Scientist: The target is an Aeromonadales HAD-superfamily subfamily IB hydrolase (TIGR01490): MSLAFFDMDGTLVGGDTNNITLHHFVKLGIAPSDMLVKLSECEQKFFEGALDINDFVRFAVTPLVKLSKDEQYKVLHETVRDLIIPLIKPGAKRALDFHKKRGDRVFIVTSTCDYIVEHVASLLGISDFIAAPMEKVEGRLTGKQCGIVPYQGDKVKRINEIINKEGLSLEDSYAYGDTINDLPMLMMCSHRFAVDPNEKLLNHPDIKSLEIVDWTK

The starting design is a 64-residue minibinder: GLEKIFERRTDDFTLTIERSRTPRSVTFVISLTLSDGDFYVLVIRFYRDKNGRIRVLRRFYRFR

Predicted complex (target, then binder):
Amino acid sequence: MSLAFFDMDGTLVGGDTNNITLHHFVKLGIAPSDMLVKLSECEQKFFEGALDINDFVRFAVTPLVKLSKDEQYKVLHETVRDLIIPLIKPGAKRALDFHKKRGDRVFIVTSTCDYIVEHVASLLGISDFIAAPMEKVEGRLTGKQCGIVPYQGDKVKRINEIINKEGLSLEDSYAYGDTINDLPMLMMCSHRFAVDPNEKLLNHPDIKSLEIVDWTK
Amino acid sequence: GLEKIFERRTDDFTLTIERSRTPRSVTFVISLTLSDGDFYVLVIRFYRDKNGRIRVLRRFYRFR
Repeated sequence: MSLAFFDMDGTLVGGDTNNITLHHFVKLGIAPSDMLVKLSECEQKFFEGALDINDFVRFAVTPLVKLSKDEQYKVLHETVRDLIIPLIKPGAKRALDFHKKRGDRVFIVTSTCDYIVEHVASLLGISDFIAAPMEKVEGRLTGKQCGIVPYQGDKVKRINEIINKEGLSLEDSYAYGDTINDLPMLMMCSHRFAVDPNEKLLNHPDIKSLEIVDWTK
Repeated sequence: GLEKIFERRTDDFTLTIERSRTPRSVTFVISLTLSDGDFYVLVIRFYRDKNGRIRVLRRFYRFR
């Protein structure tokens, strides 16, 4: 029985859930279209290494803050069910089945906001996730971040906190990621998978210690 | 500011193009809604990087 850690966007999901949800919120009329311009600015900053991930998660939640608790839940559940779940990669399904049959403990580990990830995890039958922690008061999103976003090296920090708290072992552990941003998580585990890796990861020196897989089929 | 610079509505579709400009960038949001409810968005951002080169970011989404 081992631990398995999955990045979400580009690994489990064949797309970027932040982009998918914000565009859908614009279609629904709960987000103004100028947020798509701001999103493109964030993407530019990310490419330039200048994105403040904390500013991003606080920006991304803003369309939901005015909605009631029940409206927040409904719109998020339906968005994930209808737009994100259909993008789960075929290879991701096989890997999740492999770990289920072994009785392994599976975590989604992602910089994406926990209010999206909880619906993905629920609909996939995954019990654990490490995601960007967003505050809820009486079950309603407030728009505030309430902890460390699991991003790059902070993925390892958040994983280690759970491992130490629960007395878990990384022996015979598995990790799955698609970019160099996942390398810290990949390198902490025994079995390391580069899933449909981008050009930067393919050209990275550490690629030779990873098993490359095609999950699009 | 996001400014609508083009819109065409027919029985078959609605197409809009919106633009946002800064001294160093221009971003277009192109939206297409078909009569069957399919919805497409293309965001294209042109910007000048810190070395003065023109770069392009593109993001395309389809909603079924």

Where do they meet?

Colleague: The binder's strands lie across a mostly helical target surface, including His23, Leu36, Val37, Glu43 and Gln44. All structures here are predicted, and each effect reflects a model's computed rating of the interface, with nothing measured.

Scientist: What about L2Y, V43K and R45K together? Binder Leu2 touches target Ser33 and Asp34, Val43 grazes target His23, Leu36 and Ser40, and Arg45 lies against target Ser40 and Glu41, hydrogen-bonding to Gln44.

Colleague: The variant scores below the start. No reliable placement emerges, and no single mutation can be blamed.

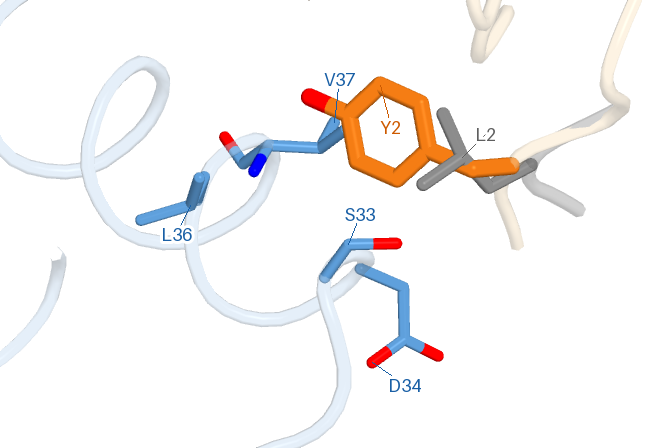
L2Y overlaid on the earlier pose near target Ser33 and Asp34, with the old side chain gray, the new orange and target residues blue. In every panel, a dashed line is a polar contact in that particular model; the description keeps to bonds found in a majority of the models.

Scientist: And R45E, Y47M and L57I? Like Arg45, binder Tyr47 and Leu57 touch target Gln44; Leu57 also meets Glu43.

Colleague: Computed binding goes down, and the pose is uncertain. A glutamate might be repelled by target Glu41, though the mutations aren't separated.

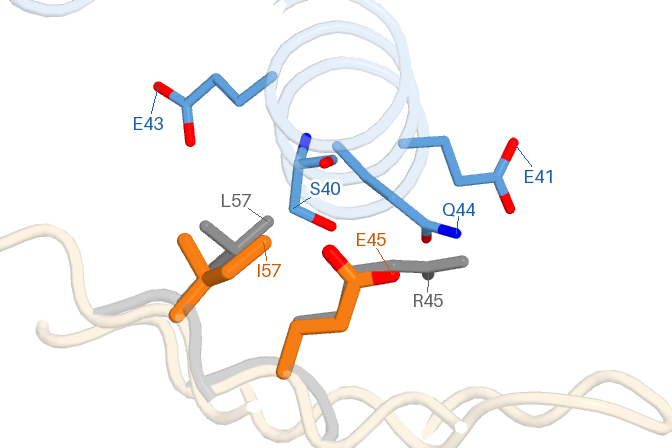
R45E and L57I overlaid on the earlier pose near target Glu41, Glu43 and Gln44.

Scientist: R45Y alone, replacing the arginine bonded to target Gln44?

Colleague: The calculation disfavors it and cannot place the binder dependably. Losing a positive charge beside target Glu41 may be the cost.

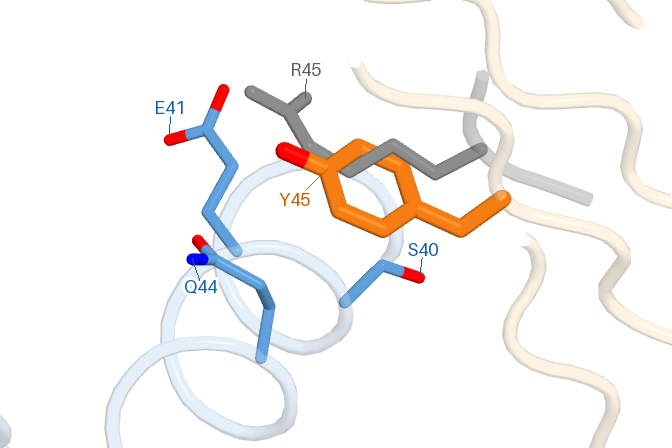
R45Y beside target Ser40, Glu41 and Gln44.

Scientist: Suppose R45Y comes with S20N and V41S. Binder Ser20 touches target Val37, and Val41 touches target His23.

Colleague: That scores above the start and becomes the working design. Asn20 still meets Val37, Ser41 hydrogen-bonds to His23, and Tyr45 covers target Ser40, Glu41 and Gln44, bonding to the last. Binder Leu2 gains a backbone hydrogen bond to target Asp34. Since R45Y alone is disfavored, one or both companions probably help, perhaps through serine's hydroxyl pairing with the histidine.

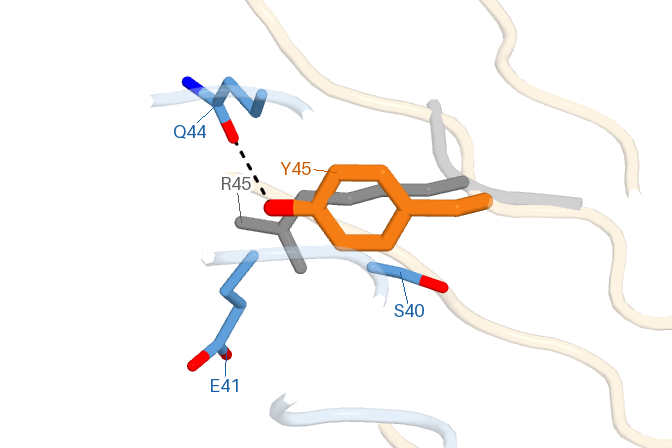
R45Y with target Ser40, Glu41 and Gln44.

Scientist: D49G next? Binder Asp49 only brushes target Glu48.

Colleague: Computed binding goes down sharply, with no trustworthy pose. So faint a contact doesn't explain that; glycine might loosen the strand.

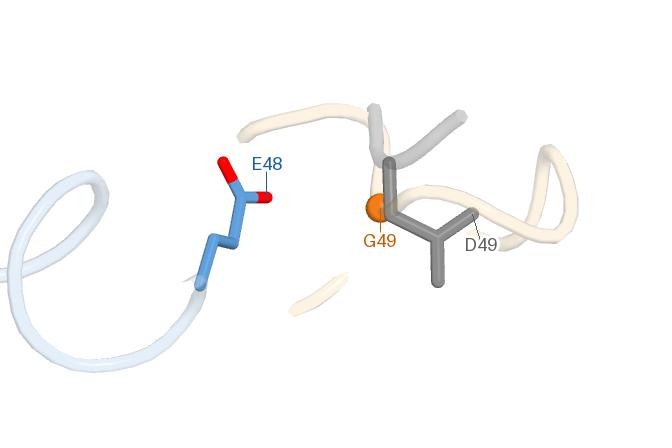
D49G overlaid on the earlier pose near target Glu48.

Scientist: What of F13Y and Y45R? Binder Phe13 has no steady target contact, while Tyr45 lies on target Ser40, Glu41 and Gln44.

Colleague: They are strongly favored by the calculation, and both enter the working design. Arg45 touches Ser40 and Glu41 and bonds to Gln44. Binder Val29 and Ser41 settle against target Leu36 and His23 respectively, while Leu2's backbone bond goes. Restored charge plausibly helps, but an indirect contribution from Tyr13, still without steady contact, remains possible.

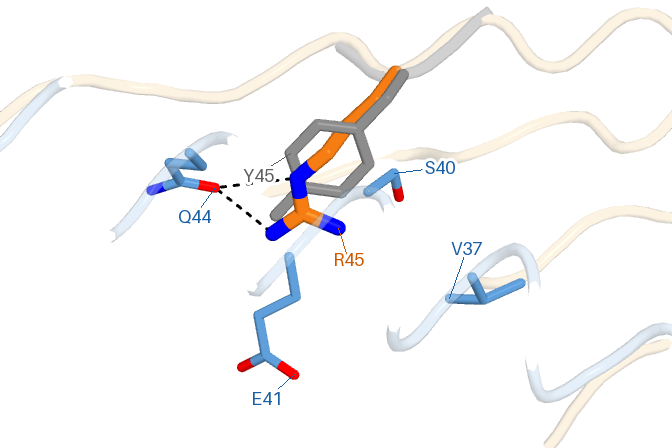
Y45R among target Val37, Ser40, Glu41 and Gln44.

Scientist: Binder Glu18 hydrogen-bonds to target Ser33. How does E18D fare?

Colleague: It scores far below the working design, and its placement is unresolved. Aspartate keeps the charge but is one carbon shorter, so reach probably matters.

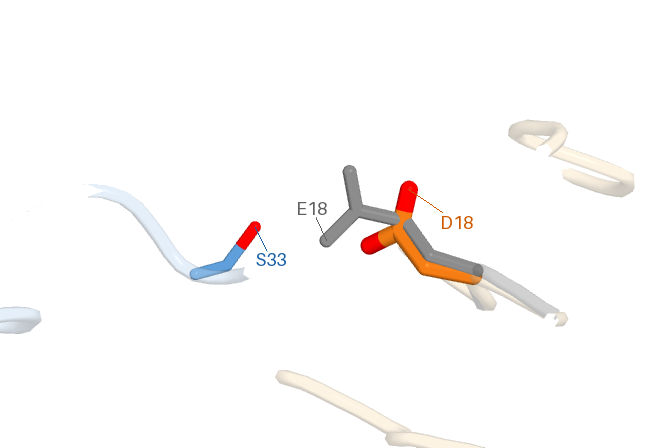
E18D overlaid on the earlier pose near target Ser33.

Scientist: N20H with F63H? Binder Asn20 meets target Val37, and Phe63 rests on target His23, His24, Lys27 and Leu83.

Colleague: The pair is disfavored by the calculation. Binder His20 keeps Val37, while His63 bonds to Lys27 but leaves His23. Binder Ser41 and Val43 also stop nestling against His23, and Tyr61 trades target Asn19 for a bond to His24. The new hydrogen bonds may not repay the lost nonpolar contact.

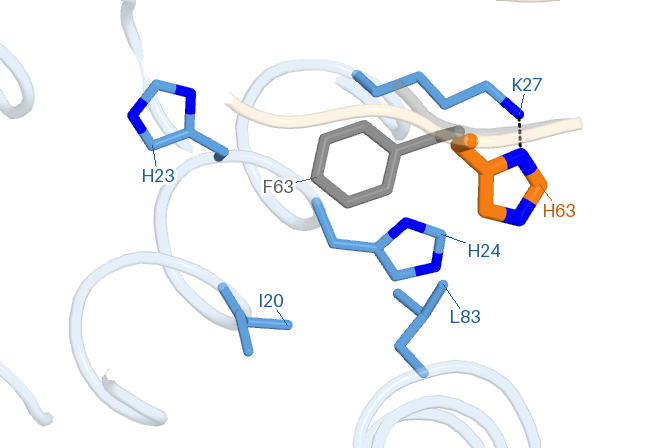
F63H near target His23, His24, Lys27 and Leu83.

Scientist: Take L2E and R45A, where binder Leu2 touches target Ser33 and Asp34 and Arg45 bonds to target Gln44.

Colleague: Computed binding goes down a long way, without a settled pose. Either could be responsible: glutamate brings negative charge near Asp34, and alanine's side chain cannot hydrogen-bond.

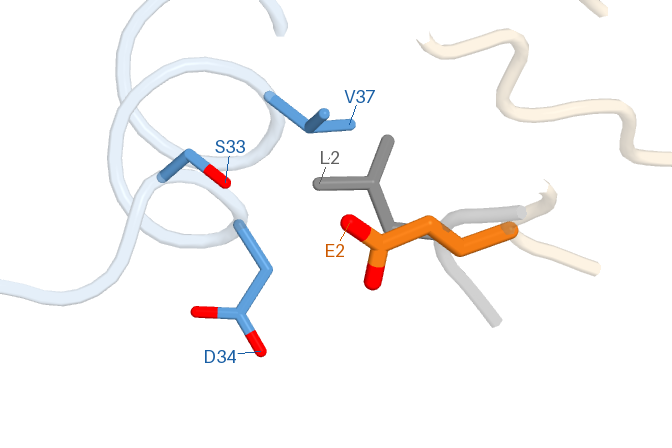
L2E overlaid on the earlier pose near target Ser33, Asp34 and Val37.

Scientist: And L2P, E18D and Y47F? Binder Leu2 and Glu18 share target Ser33, and Tyr47 touches target Gln44.

Colleague: This variant scores far below the working design, with no dependable placement. E18D does that by itself, so we learn little about the others.

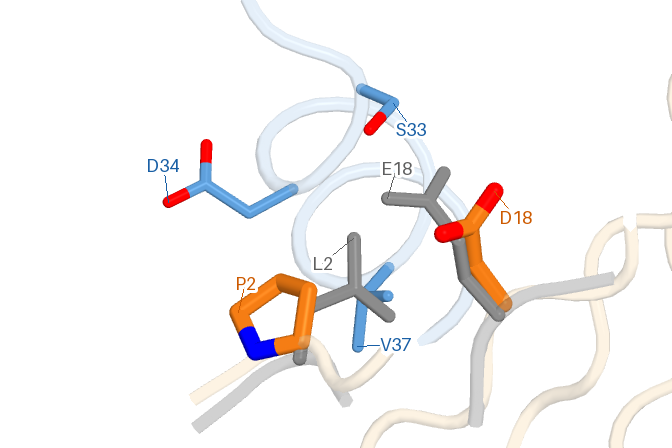
L2P and E18D overlaid on the earlier pose near target Ser33, Asp34 and Val37.

Scientist: How about Y47E and D49W, changing the binder residues that rest on target Gln44 and skim Glu48?

Colleague: The calculation strongly disfavors them and leaves the pose uncertain. Swapping a ring for an acid near this acidic helix could hurt, as could tryptophan's bulk.

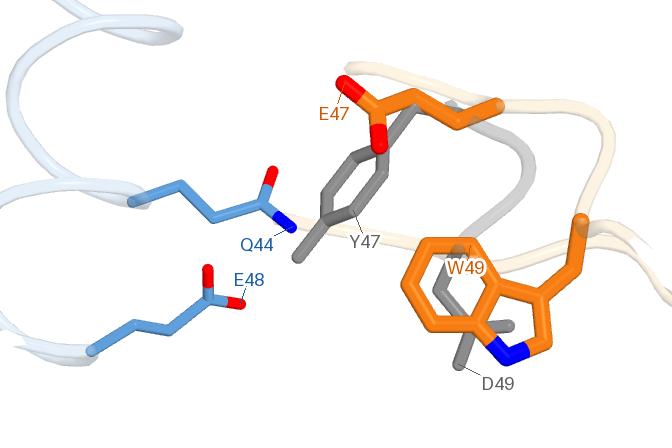
Y47E and D49W near target Gln44 and Glu48.

Scientist: Binder Arg59 touches target Asn19 and forms a salt bridge with Glu43. What does R59Y do?

Colleague: It scores about level, so Arg59 stays. Tyr59 lies against target Asn19 and His23, and binder Tyr61 shifts from Asn19 to bond with target His24. Binder Ser41 and Val43 lose their snug fit on His23. The new contacts may offset those losses and the missing salt bridge.

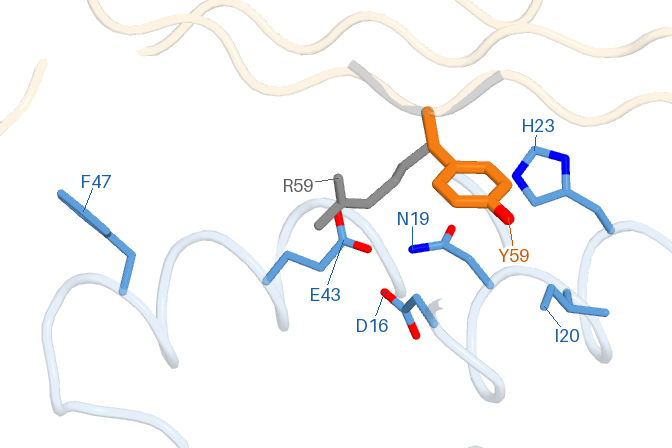
R59Y near target Asn19, His23 and Glu43.

Scientist: L2G, Y47F and R64Q? Binder Leu2 meets target Ser33 and Asp34, Tyr47 meets target Gln44, and Arg64 grazes target Lys27.

Colleague: Computed binding goes down steeply. Gly2 makes just a backbone bond to Asp34, binder Phe47 touches target Gln44 and Phe47, and Gln64 has no steady contact. Binder Tyr61 again shifts toward His24, and contact around His23 thins, but similar shifts come with R59Y at no net cost. Losing leucine's side chain is one unproven explanation.

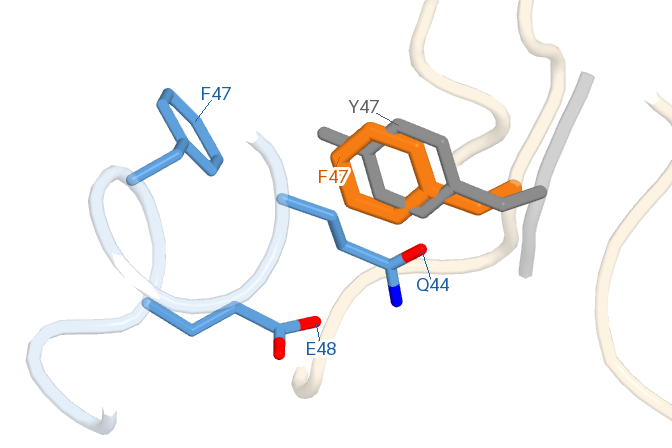
Y47F near target Gln44, Phe47 and Glu48.

Scientist: What about L57I alone? Binder Leu57 currently touches target Glu43 and Phe47.

Colleague: The calculation favors it, and it joins the working design. Ile57 keeps both contacts and adds target Gln44. Isoleucine branches close to the backbone, which suits strands and may improve the fit. Its earlier appearance with R45E and Y47M probably masked this benefit.

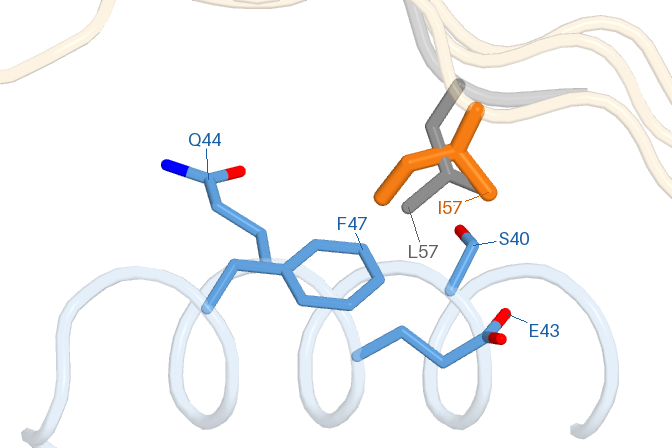
L57I near target Glu43, Gln44 and Phe47.

Scientist: And R59H, replacing the arginine that touches target Asn19 and pairs with Glu43?

Colleague: It scores below the working design. His59 touches target Asn19 and His23 and hydrogen-bonds to His23 and Glu43, while binder Val43 loses His23. Histidine, usually uncharged and smaller than tyrosine, may replace neither the salt bridge nor the larger ring's surface.

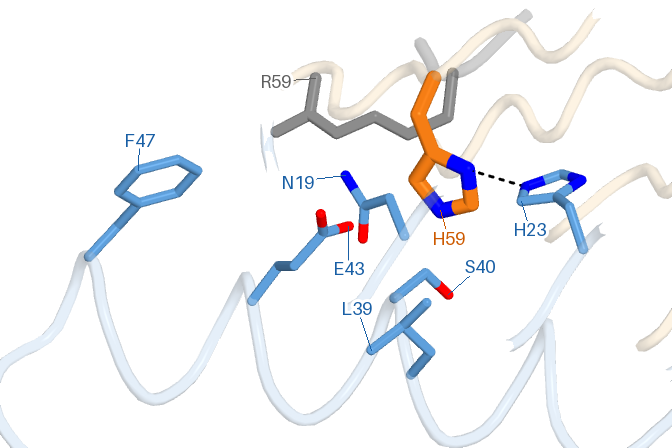
R59H near target Asn19, His23 and Glu43.

Scientist: Binder Val43 now sits against target His23 and Leu36. What happens with V43H?

Colleague: It is heavily disfavored by the calculation, with no credible pose. A larger, polar ring probably fits poorly where valine meets leucine.

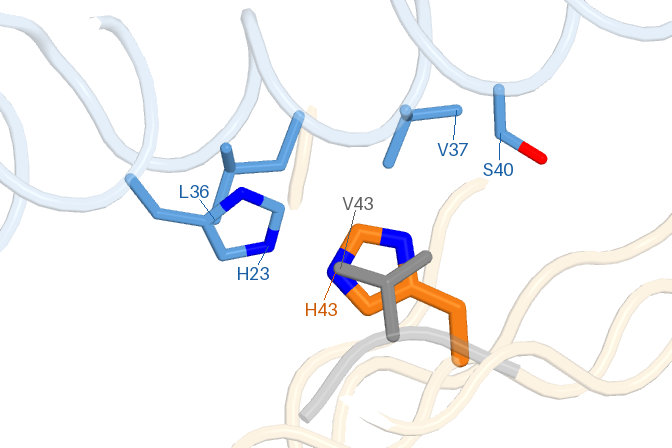
V43H near target His23, Leu36 and Ser40.

Scientist: R45F with N51D? Binder Arg45 meets target Ser40, Glu41 and Gln44, whereas loop residue Asn51 has no steady contact.

Colleague: Computed binding goes down markedly. Phe45 touches the same residues but cannot bond to Gln44, and Asp51 stays out of steady contact. Binder Val29, Tyr61 and Phe63 lose target Leu36, Asn19 and His23 respectively. Losing arginine's charge and hydrogen bond is a likely cause, though N51D may contribute.

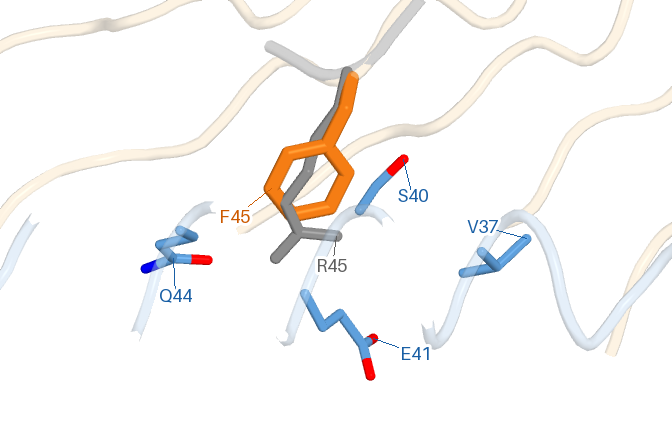
R45F near target Ser40, Glu41 and Gln44.

Scientist: And V29Y with Y47Q? Binder Val29 touches target Leu36, and Tyr47 touches target Gln44.

Colleague: The variant scores far below the working design and cannot be placed reliably. Tyrosine may crowd Leu36, or glutamine may lack the ring's broad surface.

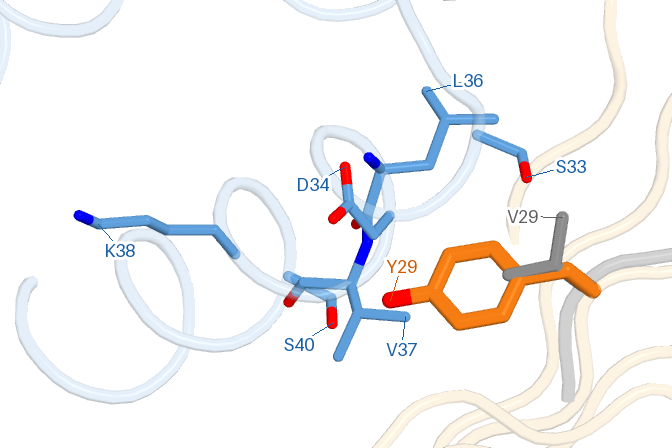
V29Y overlaid on the earlier pose near target Leu36 and Val37.

Scientist: Which design is best overall?

Colleague: The one carrying F13Y, S20N, V41S and L57I, which scores far above the start and has a confidently predicted interface: GLEKIFERRTDDYTLTIERNRTPRSVTFVISLTLSDGDFYSLVIRFYRDKNGRIRVIRRFYRFR

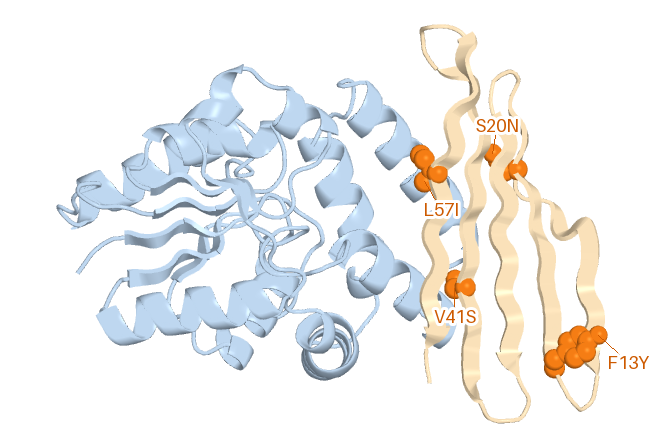
The final complex, with the target pale blue, the binder pale orange and side chains differing from the start as orange spheres.

Scientist: So what does this target want from a binder?

Colleague: The predictions favor arginine at binder position 45, beside target Glu41 and bonded to Gln44, and glutamate at 18, long enough to reach target Ser33. They favor compact nonpolar side chains elsewhere: Val43 against target His23 and Leu36, and Ile57 against target Glu43, Gln44 and Phe47. Binder position 59 accepts arginine or tyrosine better than histidine.

With less certainty, since their mutations come in groups, they favor binder Ser41 bonded to target His23, Asn20 by target Val37, Leu2 by target Asp34, Val29 on target Leu36, Tyr47 on target Gln44 and Phe63 by target His23 and Leu83.

They argue against shortening binder Glu18, putting histidine at 43 or glycine at 49, and probably against adding acids opposite the target's own. Extra hydrogen bonds alone don't ensure better computed binding.